Side-chain replacements in a minibinder against a Flavobacteriaceae protein

The target is a secretion system C-terminal sorting domain-containing protein from Flavobacteriaceae.

Target sequence: MKKGYFFFFTCIICLFFVQNTNAQKASTPIHHQQSIEGLSFYPNPVKSETGYITISSKLNSIKKIDIYNVLGKQLLTLKLKSKELNISNLKKGVYILKITENNVSETRKLIVL

Starting sequence of the 80-residue minibinder: QNLSPEEISAMIDEAIRIMQSENFSESDIIRLLNMIPSSKFRSEMESLVSFLRSQGYSNKQIKKAVVAKIAEWLVDLLDQ

Backbone model:
Amino acid sequence: MKKGYFFFFTCIICLFFVQNTNAQKASTPIHHQQSIEGLSFYPNPVKSETGYITISSKLNSIKKIDIYNVLGKQLLTLKLKSKELNISNLKKGVYILKITENNVSETRKLIVL
Amino acid sequence: QNLSPEEISAMIDEAIRIMQSENFSESDIIRLLNMIPSSKFRSEMESLVSFLRSQGYSNKQIKKAVVAKIAEWLVDLLDQ
């Protein structure tokens, strides 16, 4: 009776670990996701009174900018033809910028003070 | 205790990671809370959690609110 009970618990634990391991090992690509070469923006953090940040990259072509709050709600989207992104309408907080250039996307945090 | 701007930025990165993970690991949230040196903030957080539970919010909803509030506090700390 004790031996059967112990064996039963051990088997359940093993099945639990095996299922978790097997379900989790597939599908991660081995090579890096493409990135926007030379992507930078400043200042970050940015003071609200500054009103803009500068975004640059090696290609320095037109960029799509999507801005999300920390909860993942999309707040705005625009095409940026210049280097200056207007942030004067953003309240103090943490934002996630998704920047797309030539069909390559990167995400970065933006902190508005 | 005094957190450096670099430490605060790293804590903001961790808050974003937890929010995007969708698992909302309790141990990661508790670790992040324990790095905050403000007893006032901890008391406010306990009140927030208690209130949200009284209103019937799920554990996942409460975890999201906690992480969002940590991120707000960290930005306020950077702005000092």
């Amino acid at each position: 009776m004790k031996k059967g009970y112990f064996f039963f618990f051990t088997c359940i634990i093993c099945l639990f670990f095996v299922q978790n391991t097997n379900a989790q090992k597939a599908s991660t690509p081995i090579h890096h996701q493409q990135s926007i070469e030379g992507l930078s923006f400043y200042p970050n953090p940015v003071k609200s009174e500054t009103g803009y940040i500068t975004i640059s990259s090696k290609l320095n072509s037109i960029k799509k900018i999507d801005i999300y709050n920390v909860l993942g709600k999309q707040l705005l989207t625009l095409k940026l033809k210049s280097k200056e992104l207007n942030i004067s309408n953003l309240k103090k907080g943490v934002y996630i910028l998704k920047i797309t250039e030539n069909n390559v996307s990167e995400t970065r945090k933006l902190i508005v003070l | 205790q005094n957190l450096s701007p670099e430490e605060i930025s790293a804590m903001i990165d961790e808050a974003i990671r937890i929010m995007q993970s969708e698992n909302f690991s309790e141990s990661d949230i508790i670790r992040l809370l324990n790095m905050i040196p403000s007893s006032k903030f901890r008391s406010e957080m306990e009140s927030l959690v208690s209130f949200l539970r009284s209103q019937g919010y799920s554990n996942k909803q409460i975890k999201k609110a906690v992480v969002a509030k940590i991120a707000e506090w960290l930005v306020d700390l950077l702005d000092q």

All structures and binding effects described here are computed, and none has been measured.

1. The first trial replaces V with I at position 75, in helix 4 of the binder, where the valine rests against target residues K92, G93 and I111. The replacement is strongly disfavored by the calculation, so the starting sequence remains the working design. No reliable binding mode emerges. Isoleucine is only one methylene group larger than valine, which suggests that there is little spare room at this site.

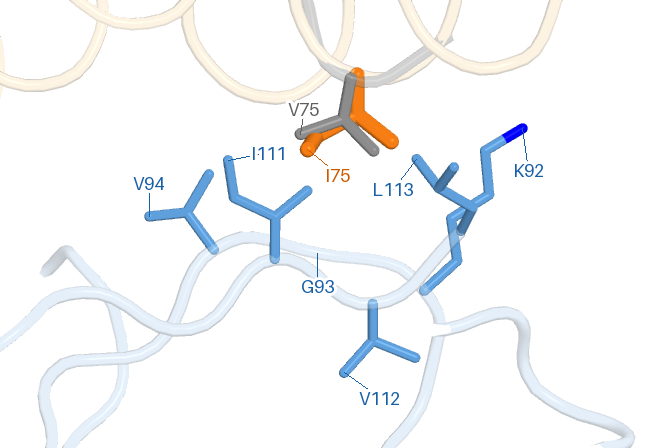
V to I at position 75 beside target K92, G93 and I111, with the old side chain in gray, the new one in orange and target residues in blue. Each close-up shows one of several predicted models, with close polar atoms joined by dashes; a bond that most other predictions lack is treated as absent in the text.

2. In helix 1, binder D13 lies against target K109 and forms a salt bridge with it. Changing D to H at position 13 is predicted to weaken binding greatly, and the aspartate stays. The variant cannot be placed on the target with confidence. Histidine is bulkier and mostly uncharged at neutral pH, so it is probably a poor substitute for a carboxylate next to lysine.

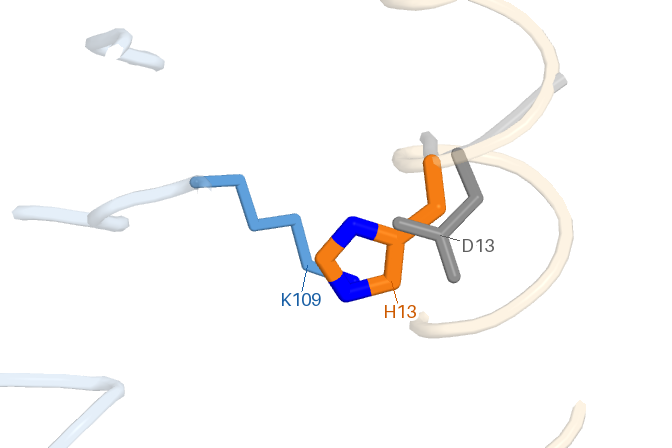
D to H at position 13, overlaid on the working design's pose, with target K109.

3. Three replacements come together: M to F at position 19 in helix 1, and V to I at position 75 and D to E at position 79 in helix 4. Binder M19 touches target L71, V75 covers target K92, G93 and I111, and D79 lies against target L113 and K92, pairing with the lysine's charge. The modelled interaction gets much weaker, and none is kept. There is no dependable structure to inspect. I75 was already damaging alone and may account for the loss, leaving the other two effects unknown.

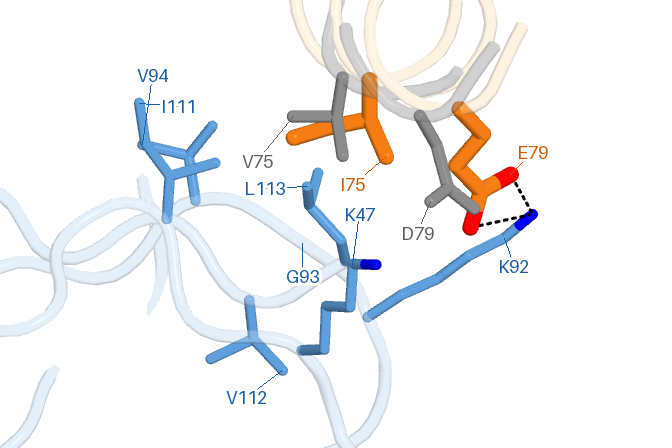
V to I at position 75 and D to E at position 79, with target residues including K92, G93, I111 and L113.

4. This trial combines I to R at position 12 in helix 1 with A to G at positions 68 and 71 in helix 4. Binder I12 sits against target V94, K109 and I111, while A68 and A71 only graze target L71 and V94, respectively. The set is expected to reduce affinity sharply and is dropped. The calculation finds no convincing complex. Arginine would bring a positive charge onto a largely nonpolar patch beside a lysine, and the glycines may destabilize their helix, but these possibilities cannot be separated.

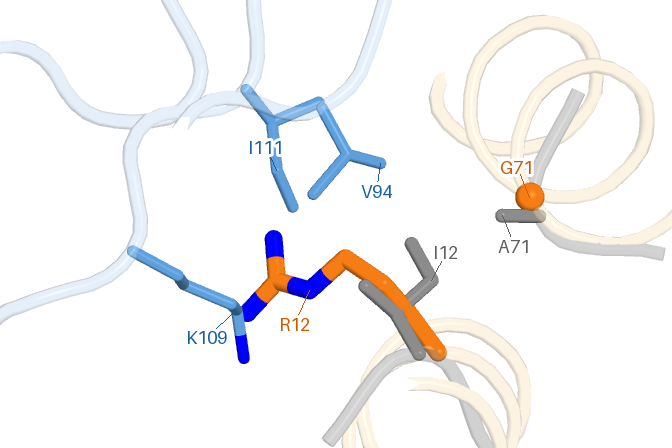
I to R at position 12 and A to G at position 71, overlaid on the working design's pose, with target V94, K109 and I111.

5. Binder I16, in helix 1, contacts target V94 and K109. The replacement of I to V at position 16 is predicted to be deleterious, and isoleucine is retained. The binder shifts, and its V16 meets target I96 instead. The shorter side chain may be unable to fill the original space, so that the helix settles elsewhere.

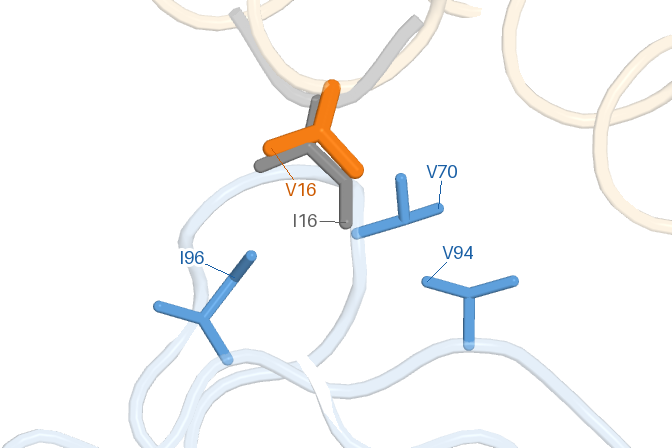
I to V at position 16, with the earlier binder overlaid on the variant's pose near target V70, V94 and I96.

6. The next replacement is D to W at position 13, where the aspartate pairs with target K109. Predicted binding weakens greatly, and the working design is unchanged. The binder adopts a different pose, with W13 against target Y68, I96, K98 and T107 and hydrogen-bonded to T107. These new contacts apparently do not compensate for the original arrangement. As with histidine, a likely cause is the exchange of a compact salt-bridging group for a ring.

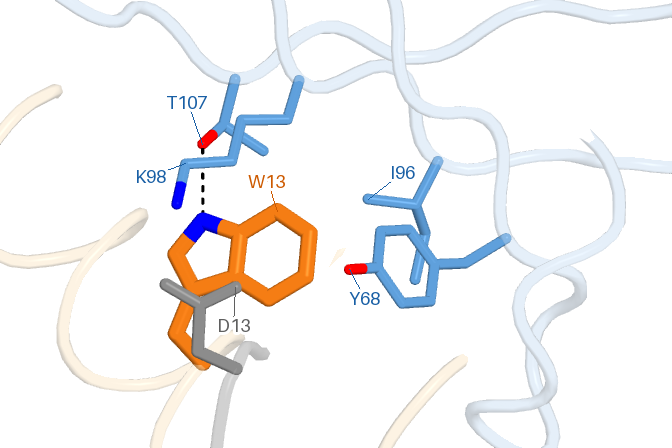
D to W at position 13, with the earlier binder overlaid on the variant's pose near target Y68, I96, K98 and T107.

7. This trial changes V to L at position 75, the helix 4 site that faces target K92, G93 and I111. The calculation strongly disfavors leucine, and valine stays. No trustworthy pose is obtained. Leucine and isoleucine branch differently but are equal in size, so their shared result points to excess volume, plausibly because the valine already lies close to the target backbone at G93.

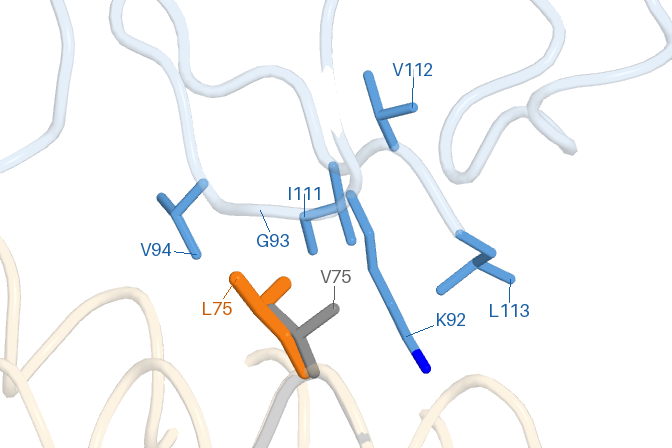
V to L at position 75, overlaid on the working design's pose, with target residues including K92, G93 and I111.

8. Binder S9, in helix 1, hydrogen-bonds to target K109, partly through backbone. Changing S to D at position 9 is predicted to strengthen binding greatly, and this variant becomes the working design. D9 forms a salt bridge with target K109, as binder D13 does one helical turn away. The longer side chain may present its oxygen atoms to the lysine more effectively than serine does, although the result does not show that the charge itself is required.

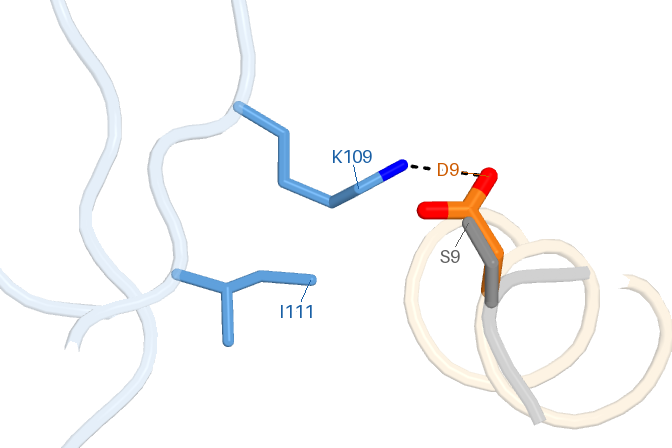
S to D at position 9, with target K109 and I111.

9. Helix 4 receives K to Q at position 64, A to E at position 71 and V to L at position 75. In the working design, K64 brushes target L71, A71 contacts target V70, and V75 rests on target K92 and G93. Together the replacements are expected to reduce affinity greatly, and they are discarded. Q64 now lies against target L71, E71 meets target G93 and hydrogen-bonds to the backbone of target V94, and L75 touches target K92, G93 and L113. Meanwhile, binder I12 loses its contact with target I111. Added bulk on helix 4 may displace helix 1, and leucine is a suspect because it was deleterious alone.

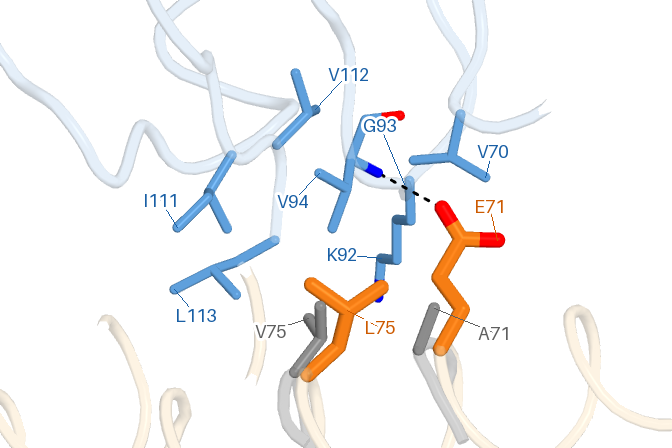
V to L at position 75 and A to E at position 71, with the earlier binder overlaid on the variant's pose near target V70, K92, G93, V94 and L113.

10. Here D to N at position 9 is combined with S to D at position 38, in a loop, and K to E at position 40, in helix 3. Binder D9 pairs with target K109, while S38 and K40 have no persistent target contact. The combination is predicted to be about neutral and is not adopted. N9 hydrogen-bonds to target K109, partly through backbone, and neither new acid engages the target steadily. Asparagine resembles aspartate in shape, so geometry may matter as much as charge at position 9. Alternatively, the added negative charge elsewhere may offset the lost salt bridge.

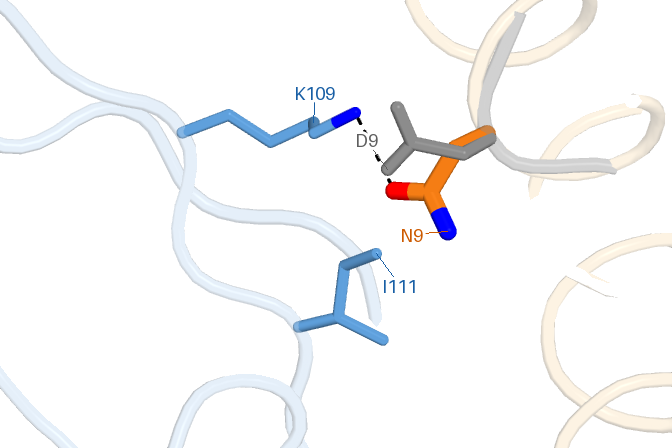
D to N at position 9, with the earlier binder overlaid on the variant's pose near target K109 and I111.

11. The replacement of Q to K at position 55 alters a helix 3 residue that makes no lasting contact with the target. The modelled interaction is essentially unchanged, and the working design keeps glutamine. The lysine finds no steady partner on the target either, which probably explains why its charge matters little.

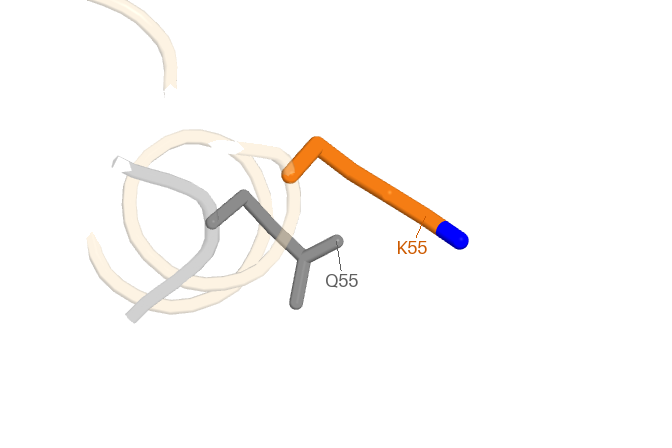
Q to K at position 55, with no target residue near enough to be drawn.

12. This trial makes D to A at position 13, V to P at position 75 and D to N at position 76. Binder D13 and D76 form salt bridges with target K109 and K92, respectively, and V75 contacts target K92 and G93. A large loss of affinity is predicted, so the set is rejected. The binder has no well-defined position on the target. Removing the acids and putting a helix-breaking proline into helix 4 could each contribute.

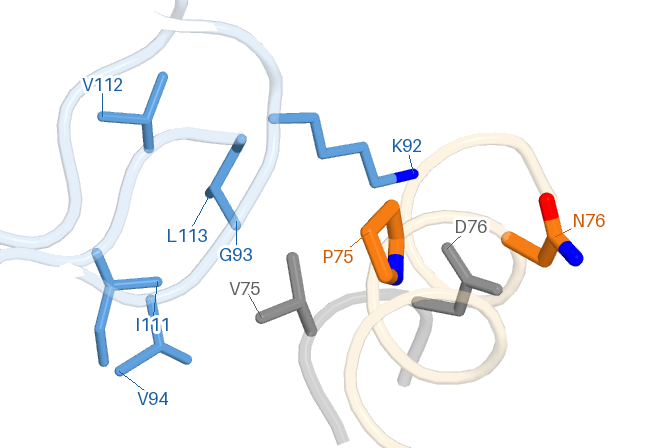
V to P at position 75 and D to N at position 76, overlaid on the working design's pose, with target residues including K92 and G93.

13. The replacements are A to L at position 15 in helix 1, S to D at position 38 in the loop and Q to K at position 55 in helix 3. None of the old residues touches the target consistently. The combination is predicted to be beneficial, and all three join D9 in the working design. The new residues also lack steady target contacts, so contacts do not explain the gain. Leucine might improve the binder's internal packing, and K55 was neutral alone, but neither L15 nor D38 is tested separately and the credit belongs to the set.

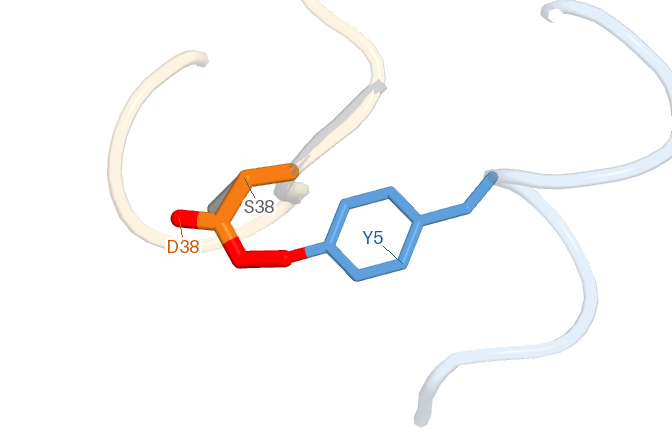
S to D at position 38, with the earlier binder overlaid on the variant's pose and target Y5 drawn.

14. This trial joins L to E at position 15 with D to Y at positions 38 and 79. Of the old residues, only D79 engages the target steadily, lying against its K92 and L113 and forming a salt bridge with the lysine. The modelled interaction becomes far weaker, and nothing is carried forward. No credible bound arrangement is found. Tyrosine cannot supply the salt bridge, and glutamate at position 15 might disturb the binder's fold, but the individual effects are unresolved.

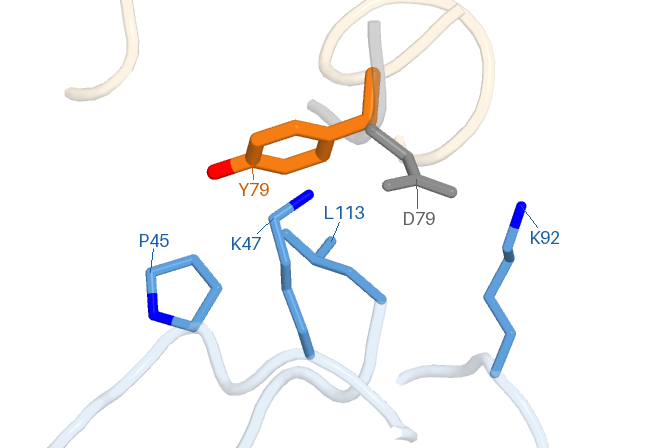
D to Y at position 79, overlaid on the working design's pose, with target P45, K47, K92 and L113.

15. Binder P37 lies in a loop and has no regular contact with the target. Changing P to W at position 37 is predicted to be highly deleterious, and proline stays. The variant's placement is uncertain, and no lost contact accounts for the result. Proline restricts backbone geometry, so it may hold the loop in a shape that helps position the helices.

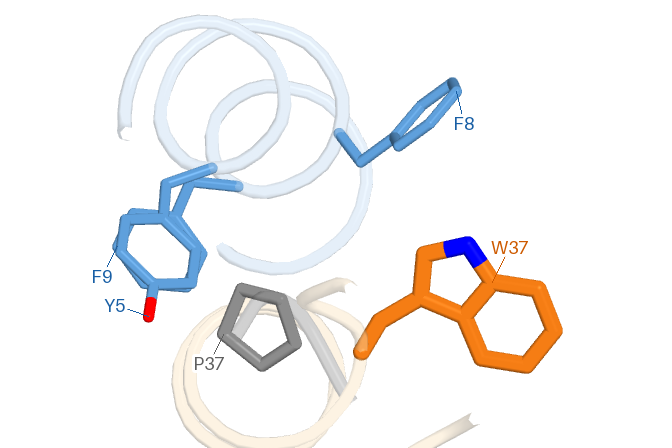
P to W at position 37, overlaid on the working design's pose, with target Y5, F8 and F9.

16. Aromatic side chains enter through I to Y at position 12, M to Y at position 19 and D to F at position 38. Binder I12 contacts target V94, K109 and I111, M19 touches target L71, and D38 has no stable target partner. The set is strongly disfavored by the calculation, and the working design stands. No reliable complex results. The rigid tyrosine rings may fit poorly where nonaromatic side chains lay, although a contribution from F38 cannot be excluded.

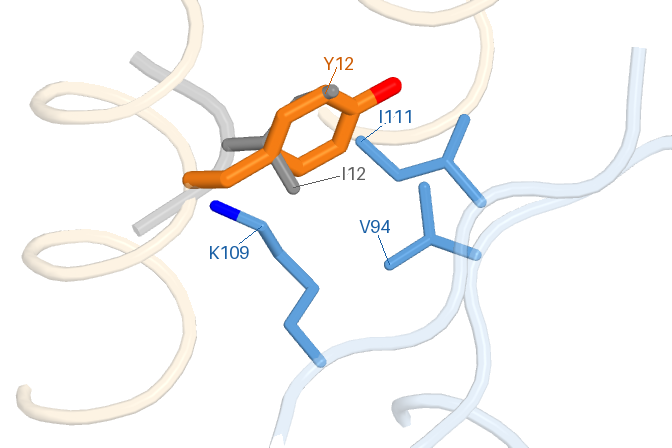
I to Y at position 12, with target V94, K109 and I111.

The best design overall comes from trial 13 and is predicted to bind far more strongly than the start, with a confidently modelled interface. It carries S to D at position 9, A to L at position 15, S to D at position 38 and Q to K at position 55.

Final sequence: QNLSPEEIDAMIDELIRIMQSENFSESDIIRLLNMIPDSKFRSEMESLVSFLRSKGYSNKQIKKAVVAKIAEWLVDLLDQ

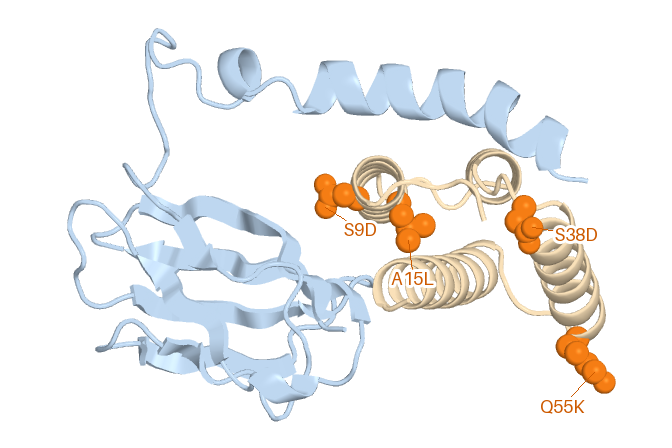
The final complex, with the target in pale blue, the binder in pale orange and side chains that differ from the start as orange spheres.

Against this target, the predictions favor a binder that fits modestly sized nonpolar side chains onto the strand surface and places acids beside the neighboring lysines. On helix 1, D9 and D13 pair with target K109. Aspartate is much preferred to serine at position 9, where asparagine may also serve, and to histidine or tryptophan at position 13. Binder I12 and I16 cover target V94 and K109, with I12 also reaching target I111, and M19 meets target L71.

On helix 4, the favored design keeps a small valine at position 75 against target K92 and G93, while D76 and D79 form salt bridges with that lysine. Binder L78 rests on target I111, K64 on target L71, and V67 on target V70 and L71, though no trial isolates their preferences. Away from the interface, L15, D38 and K55 are favored as a group.

The predictions argue most directly against enlarging binder V75, shortening I16, putting a ring in place of D13 and exchanging the loop residue P37 for tryptophan. Combined replacements also caution, less directly, against arginine or tyrosine at position 12, aromatic residues at position 19 and removal of the acids that face target K92.